The target is a bacterial response regulatory domain-containing protein.

Target sequence: MAPSPRKVLFVEDEAALQYSYERFFEGKYTMAYAPNGAEAMRQLSTFQPDVLVLDMRLPDTDGIALLQRIRETQPTLPVVVTTAYVSMEPLMNVLDLGHSRYLVKPYELSELAAAIDAAG

Starting nanobody, numbered sequentially along its chain: QVQLQESGGGLVQAGGSLRLSCAASGYTESILAMAWYRQAPGKEREFVAAITRGGKTNYADSVKGRFTISRDNAKNTVYLQMNSLKPEDTAVYYCAALSTRSSDLELYWGQGTQVTVSS

Computed backbone of the complex, before any changes:
Amino acid sequence: MAPSPRKVLFVEDEAALQYSYERFFEGKYTMAYAPNGAEAMRQLSTFQPDVLVLDMRLPDTDGIALLQRIRETQPTLPVVVTTAYVSMEPLMNVLDLGHSRYLVKPYELSELAAAIDAAG
Amino acid sequence: QVQLQESGGGLVQAGGSLRLSCAASGYTESILAMAWYRQAPGKEREFVAAITRGGKTNYADSVKGRFTISRDNAKNTVYLQMNSLKPEDTAVYYCAALSTRSSDLELYWGQGTQVTVSS
Repeated sequence: MAPSPRKVLFVEDEAALQYSYERFFEGKYTMAYAPNGAEAMRQLSTFQPDVLVLDMRLPDTDGIALLQRIRETQPTLPVVVTTAYVSMEPLMNVLDLGHSRYLVKPYELSELAAAIDAAG
Repeated sequence: QVQLQESGGGLVQAGGSLRLSCAASGYTESILAMAWYRQAPGKEREFVAAITRGGKTNYADSVKGRFTISRDNAKNTVYLQMNSLKPEDTAVYYCAALSTRSSDLELYWGQGTQVTVSS
């Protein structure tokens, strides 16, 4: 049994979503935020999350490129992808990205919680 | 912007073969992967096959061994060779391209080409 809540890094640039996640998940996870790809890479080493929640749209890079970089050092880190695009998942599979779940916006926060809990 | 044009659809008898083409134009250097999807009447659009710029492929279970996706990088064109066609393969076939030009991904779609497999 793990001695502490799962560590979840949210890679998301929208502050409104950050506040929604903080409120909804209070007490469930140890949470950190990265508003862009550069900060996500830094926090992978310093925060060492158990699960990454990755928005495909980021200000400094796209989520595909970021996930490709992440996989160079983190081949098994569970990743929950969030995106506006319904049919992209089979193409992500051929790009060998290894995501655990693929959530299409808009999704309910309970659905995101289920995805996080099922990952890894 | 990316534009996709499918061709090669038509009527074919069960057991026959057909080859679809999809020519990409516009900002094609931003395309990471191209794919074929299909939509039968009254059903949701479903994945058929995908190919990356580097040539890696993925297939839906229902078409493995019968369909082959390939690409001609010089022409920015992907092909779907469909062999051993069955009536359940009847659908509008759509080409899709996954492109990254900004801080977000874009999935572009063609207009579709009809494939009808008669028994």

All structures and outcomes here are computed predictions rather than measurements, and real binding may differ.

What happens when the binder's CDR1 loop receives the swap A33V? Predicted binding is improved. Alanine only grazes the target's L91 and V94, whereas valine rests against both and reaches L95 too. These three form a hydrophobic patch on a target helix, and valine's two extra methyl groups probably fill spare room there. This candidate becomes the parent, the best design so far, on which further swaps are made.

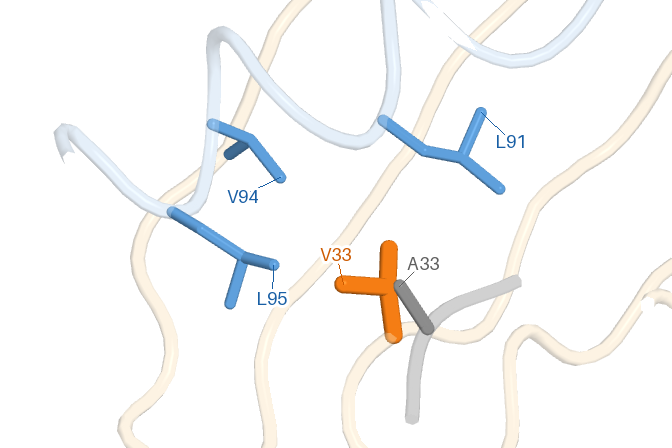
The A33V swap, with the old side chain in gray, the new one in orange and target residues L91, V94 and L95 in blue. Dashes in these pictures mark polar contacts in a single prediction; a bond that most other predictions lack is treated as absent in the text.

How does the parent respond to L105R and E106Y together in CDR3? Predicted binding is essentially unchanged, so neither is kept. The binder's L105 covered the target's M56, D62, I64 and M88, but arginine merely brushes target Y85. Position 106, previously without a steady contact, now covers all five with its tyrosine and hydrogen-bonds to the target backbone at M56 and G63. One residue takes over from another, and gain and loss may cancel.

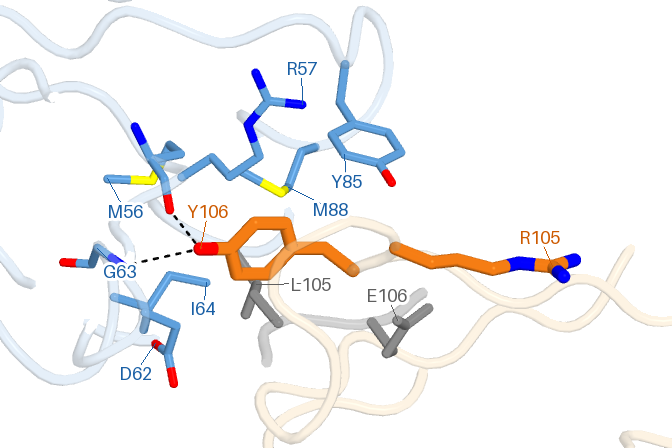
L105R and E106Y beside target residues M56, R57, D62, G63, I64, Y85 and M88.

What about N58Y in CDR2, combined with L98F, T100R and L107M in CDR3? Predicted affinity falls sharply. In the parent, N58 hydrogen-bonds to the backbone of target P90, T100 bonds to target D62, and L98 lies against target M88 and L91, with L107 just reaching the latter. The candidate cannot be placed reliably on the target. Crowding by larger side chains is plausible, but no single swap can be blamed.

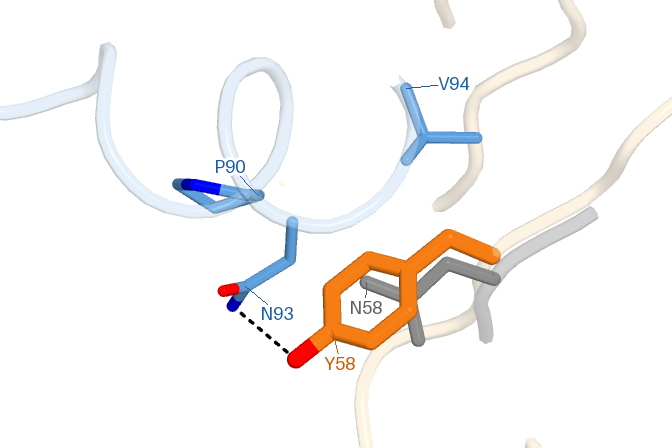
N58Y with target residues P90, N93 and V94.

What does K56Y do on its own in CDR2? Predicted binding is reduced. The lysine lay against the target's V94 and formed a salt bridge with its D96. Tyrosine cannot supply that positive charge, which may matter, although this candidate's placement is too uncertain to separate lost charge from added bulk.

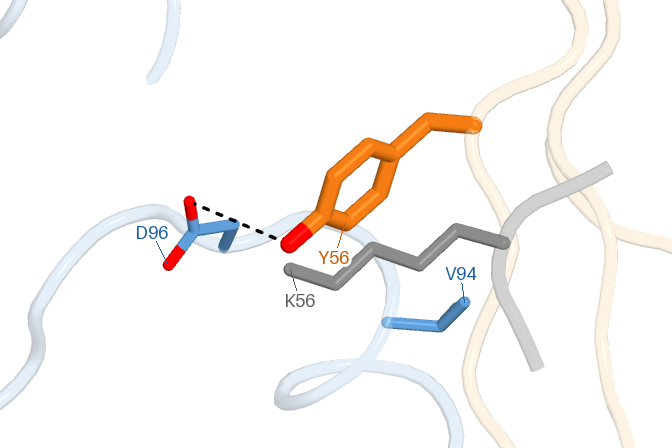
K56Y with target residues V94 and D96.

Suppose V33L in CDR1 comes with L98I, S102F and S103N in CDR3: what follows? Predicted affinity is much lower. The parent's V33 and L98 both meet target L91, while its two serines lie by the polar target stretch from D60 to D62. No dependable arrangement emerges for the candidate. Reshaping two hydrophobic contacts while placing a ring by a polar loop could spoil the fit, but these effects cannot be separated.

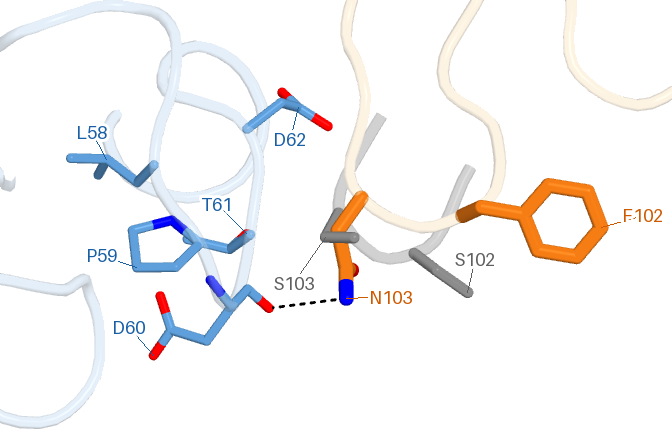
S102F and S103N alongside target residues L58 through D62.

How does E106Y fare when paired with T52S in CDR2? Predicted affinity falls. Serine touches target V94 as threonine did, but the binder's N58 loses its contact there. Y106 finds no steady partner, just like the glutamate before it. A likely reason is that the binder's L105, still present, occupies the patch the tyrosine used earlier.

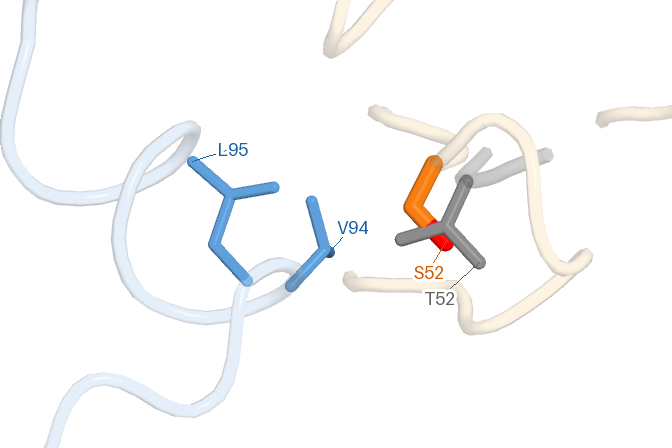
T52S with target residues V94 and L95.

What is the effect of R101F in CDR3? Predicted binding stays about the same, and the parent is retained. Arginine only skimmed the target's D62, and phenylalanine makes no lasting contact, so this position seems to contribute little in the present loop.

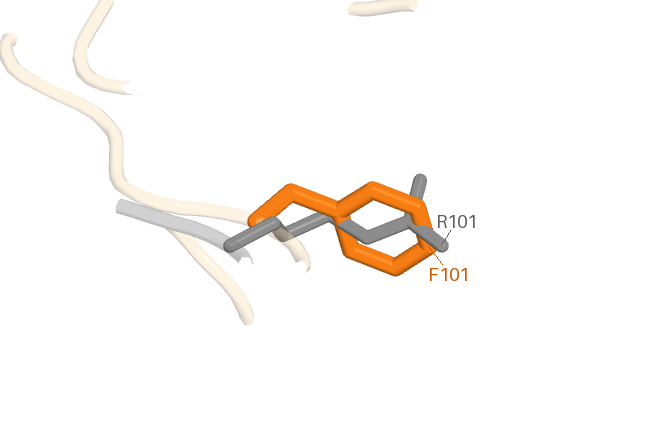
R101F, with no target residue close enough to be drawn.

What if T52S, T100R, L105R and E106Y are made together? Predicted affinity rises, and all four enter the new parent. R105 leaves the leucine's former patch, and Y106 settles against target M56, D62, I64, Y85 and M88, hydrogen-bonding to the backbone of M56 and G63. Tyrosine suits such a site, offering a ring for the nonpolar surface and a hydroxyl for the backbone. The binder's R101 and D104 also gain hydrogen bonds to target L58 and Y85, respectively.

The swaps at 105 and 106 were neutral as a pair, so T52S, T100R or both appear to tip the balance. Their own contacts do not show how: S52 stays on target V94, while R100 gives up threonine's hydrogen bond to target D62.

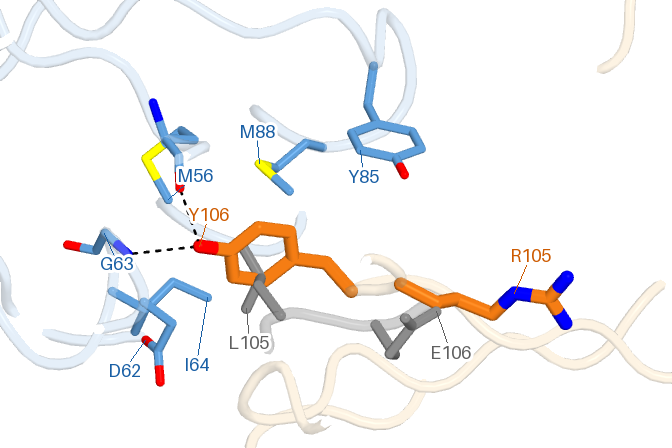
L105R and E106Y with target residues M56, D62, G63, I64, Y85 and M88.

Where does I51Q in CDR2 lead? Predicted binding is effectively unchanged, and the swap is set aside. Both side chains make only glancing contact with target V94, so the change in polarity probably has little bearing on the interface.

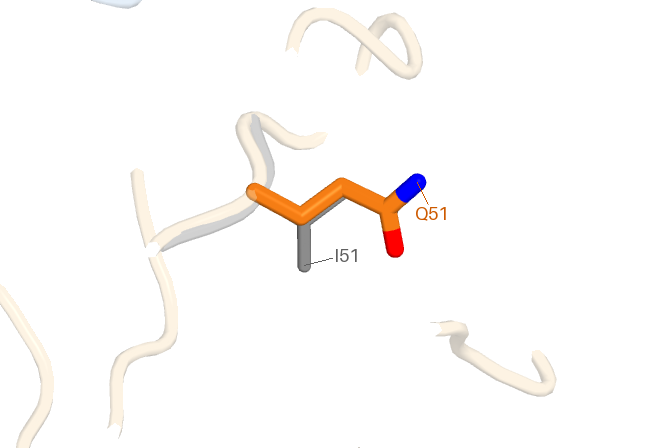
I51Q, with no target residue near enough to show.

How does R101V in CDR3 compare with the parent? Predicted affinity holds roughly level, so arginine stays. Valine loses the hydrogen bond to the backbone of target L58, but also removes a positive charge from beside target R57. Meanwhile, the binder's R100 gains a salt bridge with target D62. These changes may offset one another.

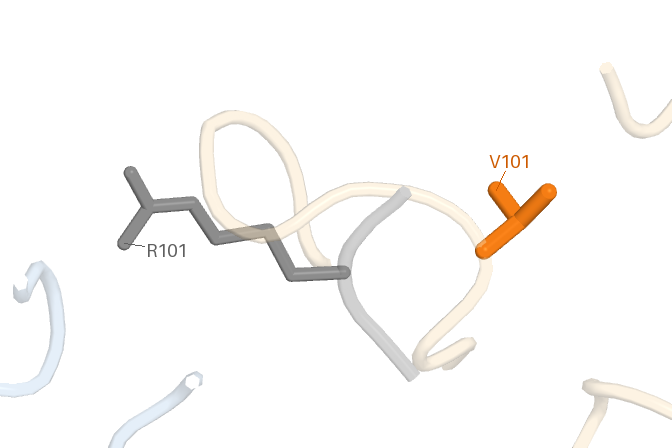
R101V, with the old binder laid onto the new pose and no target residue close enough to draw.

What comes of N58D in CDR2 together with D104E in CDR3? Predicted binding is reduced. Binder position 58 loses its hydrogen bond to the backbone of target P90, as might be expected when an amide donor becomes a carboxylate. At 104, a salt bridge with target R57 and a backbone hydrogen bond to target Y85 give way to just a backbone bond to R57. Either swap could be responsible.

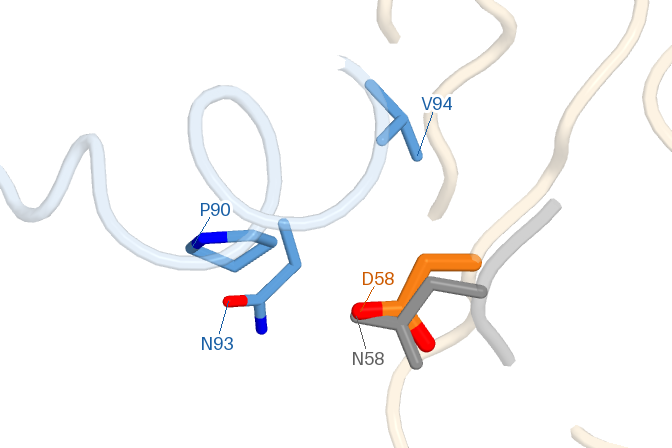
N58D near target residues P90, N93 and V94.

What happens when Y106E restores the original CDR3 glutamate? Predicted affinity is lower. Tyrosine's broad packing and its hydrogen bonds to target M56 and G63 disappear, leaving a faint touch on target Y85. With arginine at binder position 105, no leucine is there to reclaim the patch. A charged glutamate seems a poor match for this largely nonpolar site, which also holds the target's acidic D62.

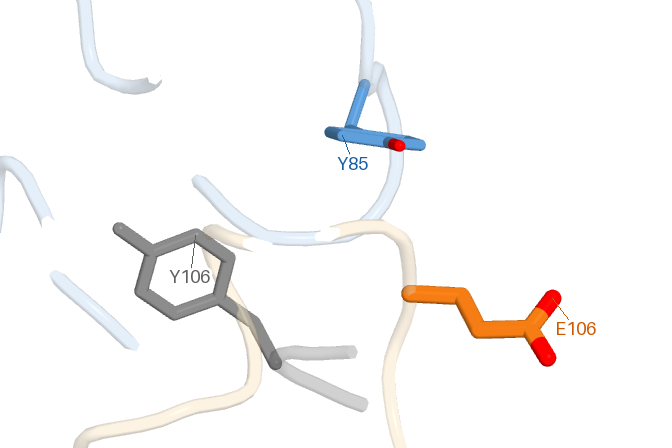
Y106E beside target Y85, with the old binder laid onto the new pose.

And what of L107T, one position along? Predicted binding is greatly reduced. Leucine leaned on target Y85, whereas the shorter, more polar threonine scarcely reaches target M88. The binder's L98 also loses its contact with M88, and its R101 loses the bond to target L58. This spread suggests that leucine helps hold CDR3 in position, beyond making its own contact.

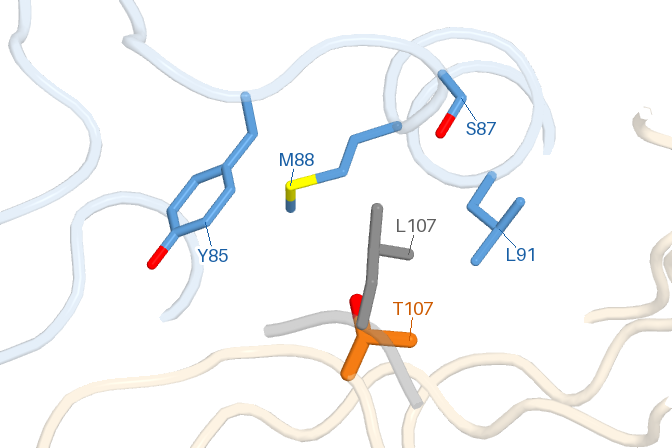
L107T among target residues Y85, S87, M88 and L91.

How does the design take L32H in CDR1? Predicted affinity falls steeply. Leucine spanned the target's I64 and L95, but histidine keeps only L95, and the binder's R101 and L107 lose contacts too. A polar ring is probably ill suited to bridging two hydrophobic side chains.

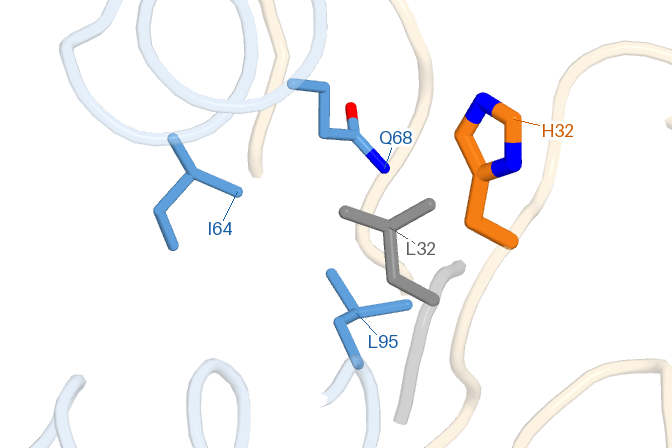
L32H with target residues I64, Q68 and L95.

What results from K56S in CDR2 plus R101F in CDR3? Predicted binding is improved, and this candidate becomes the parent. F101 now rests against target D62, giving up arginine's bond to target L58 but ending its like-charge encounter with target R57. S56 loses the salt bridge to target D96 and hardly meets V94, so that bridge appears dispensable. Relief of repulsion may help, but R101F was neutral on an earlier parent and K56S is untested alone, so neither earns sole credit.

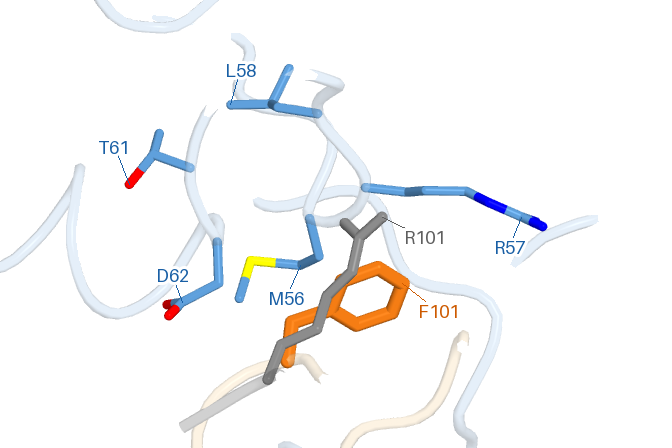
R101F with target residues M56, R57, L58, T61 and D62.

What if F101R and R105L return two CDR3 positions to their starting residues? Predicted affinity falls. R101 makes no steady contact where phenylalanine met target D62. L105, unlike the arginine, sits on target M56, D62 and I64, and the binder's Y106 loses its hydrogen bond to M56. This again suggests that leucine and tyrosine compete for one site, although the swap at 101 may share the blame.

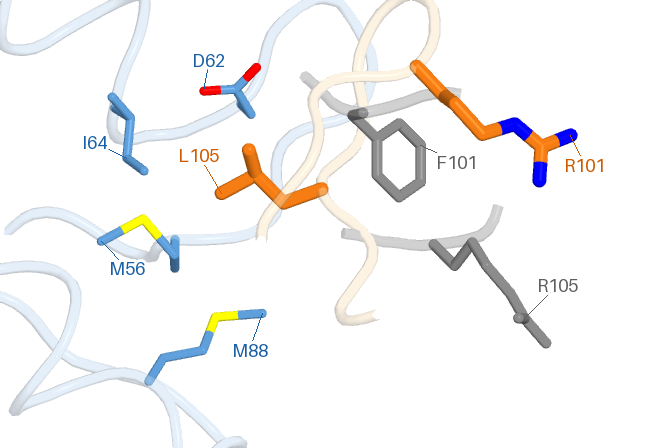
F101R and R105L with target M56, D62, I64 and M88, the old binder laid onto the new pose.

How does L32F in CDR1 turn out? Predicted affinity is lower. Phenylalanine touches the target's I64 and L95 just as leucine does, so the contacts do not explain the loss. It costs less than histidine did on an earlier parent, which hints that both hydrophobicity and leucine's shape matter here.

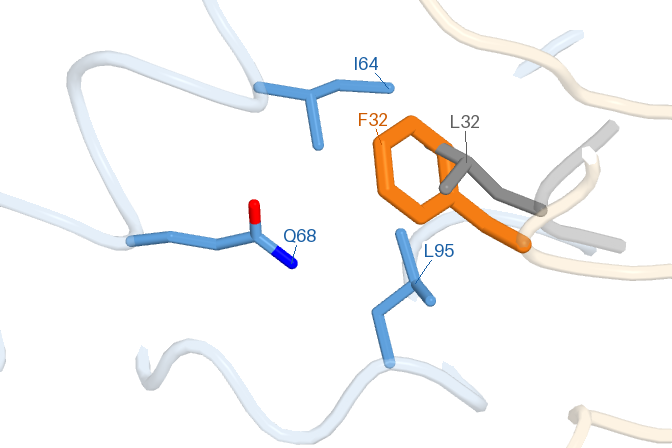
L32F beside target residues I64, Q68 and L95.

What does A35G do at the end of CDR1? Predicted affinity is higher, and the swap is carried forward. Alanine touched target L91, whereas glycine has no steady contact, and the binder's framework residue F47 loses its contact with L91 as well. The contacts offer no explanation for the gain, though extra room or backbone freedom might let neighbouring residues settle.

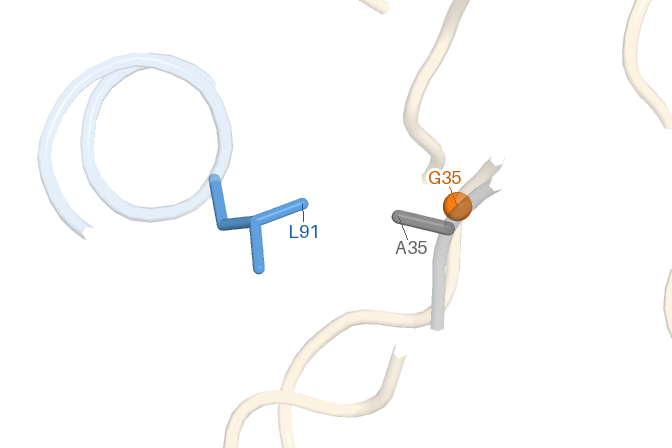
A35G next to target L91.

How do S52T in CDR2 and D104E in CDR3 fare together? Predicted binding is reduced, so the parent stands. Position 52 still meets target V94, and E104 keeps the salt bridge to target R57, but its backbone hydrogen bond to target Y85 is gone. The binder's L107 also leaves Y85, and its N58 trades the bond to target P90 for contact with V94. Both candidates containing D104E lose the Y85 bond, suggesting that glutamate is too long, though neither isolates that swap.

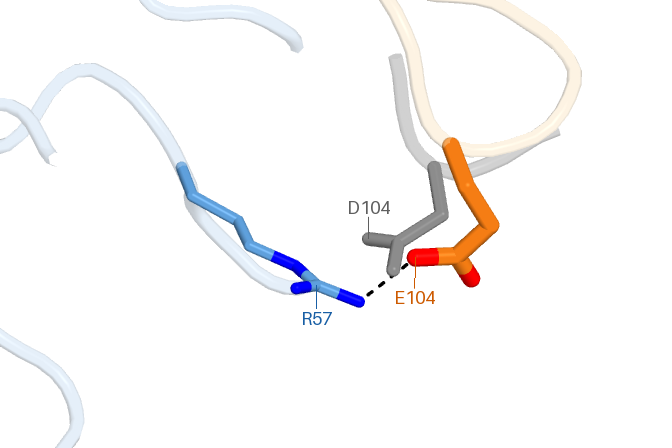
D104E with target R57.

The best design overall is the candidate that added A35G, which also carries A33V, T52S, K56S, T100R, R101F, L105R and E106Y. Its predicted affinity is much higher than that of the starting nanobody, and its interface is modelled with confidence.

Final sequence: QVQLQESGGGLVQAGGSLRLSCAASGYTESILVMGWYRQAPGKEREFVAAISRGGSTNYADSVKGRFTISRDNAKNTVYLQMNSLKPEDTAVYYCAALSRFSSDRYLYWGQGTQVTVSS

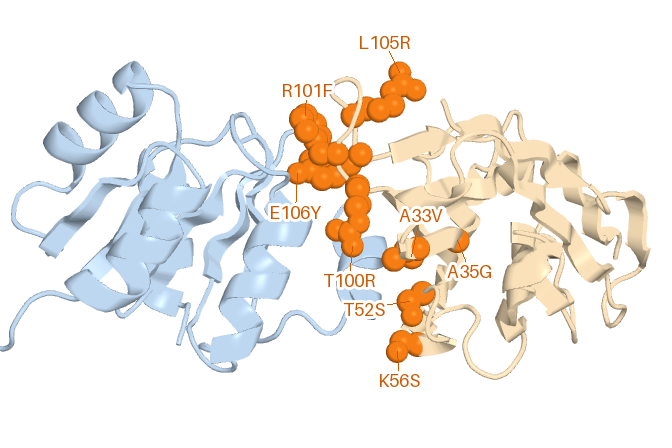
The whole final complex, with the target in pale blue, the binder in pale orange and side chains that differ from the start as orange spheres.

What, then, does this target want from a binder? The predictions favor aliphatic side chains over the target's hydrophobic surface of I64, M88, L91, V94 and L95: leucine at binder position 32, valine at 33 and leucine at 98, with glycine nearby at 35. The binder's framework adds aromatic support, with Y37 and W109 on target S87 and F47 on target P90, although these were never varied.

In CDR3, the predictions favor tyrosine at 106 filling the site around target M56, I64 and Y85, with arginine at 105 leaving it room and leucine at 107 resting on Y85. The preferred design also has phenylalanine at 101 against target D62, aspartate at 104 pairing with target R57, and asparagine at 58 bonding to the backbone of target P90. Binder position 51 appears more forgiving.

The predictions argue against histidine or phenylalanine at binder position 32, tyrosine at 56, threonine at 107, and glutamate at 106 once L105 is gone. Less certainly, because they came with other swaps, they disfavor glutamate at 104, replacing N58, and a leucine at 105 competing with Y106.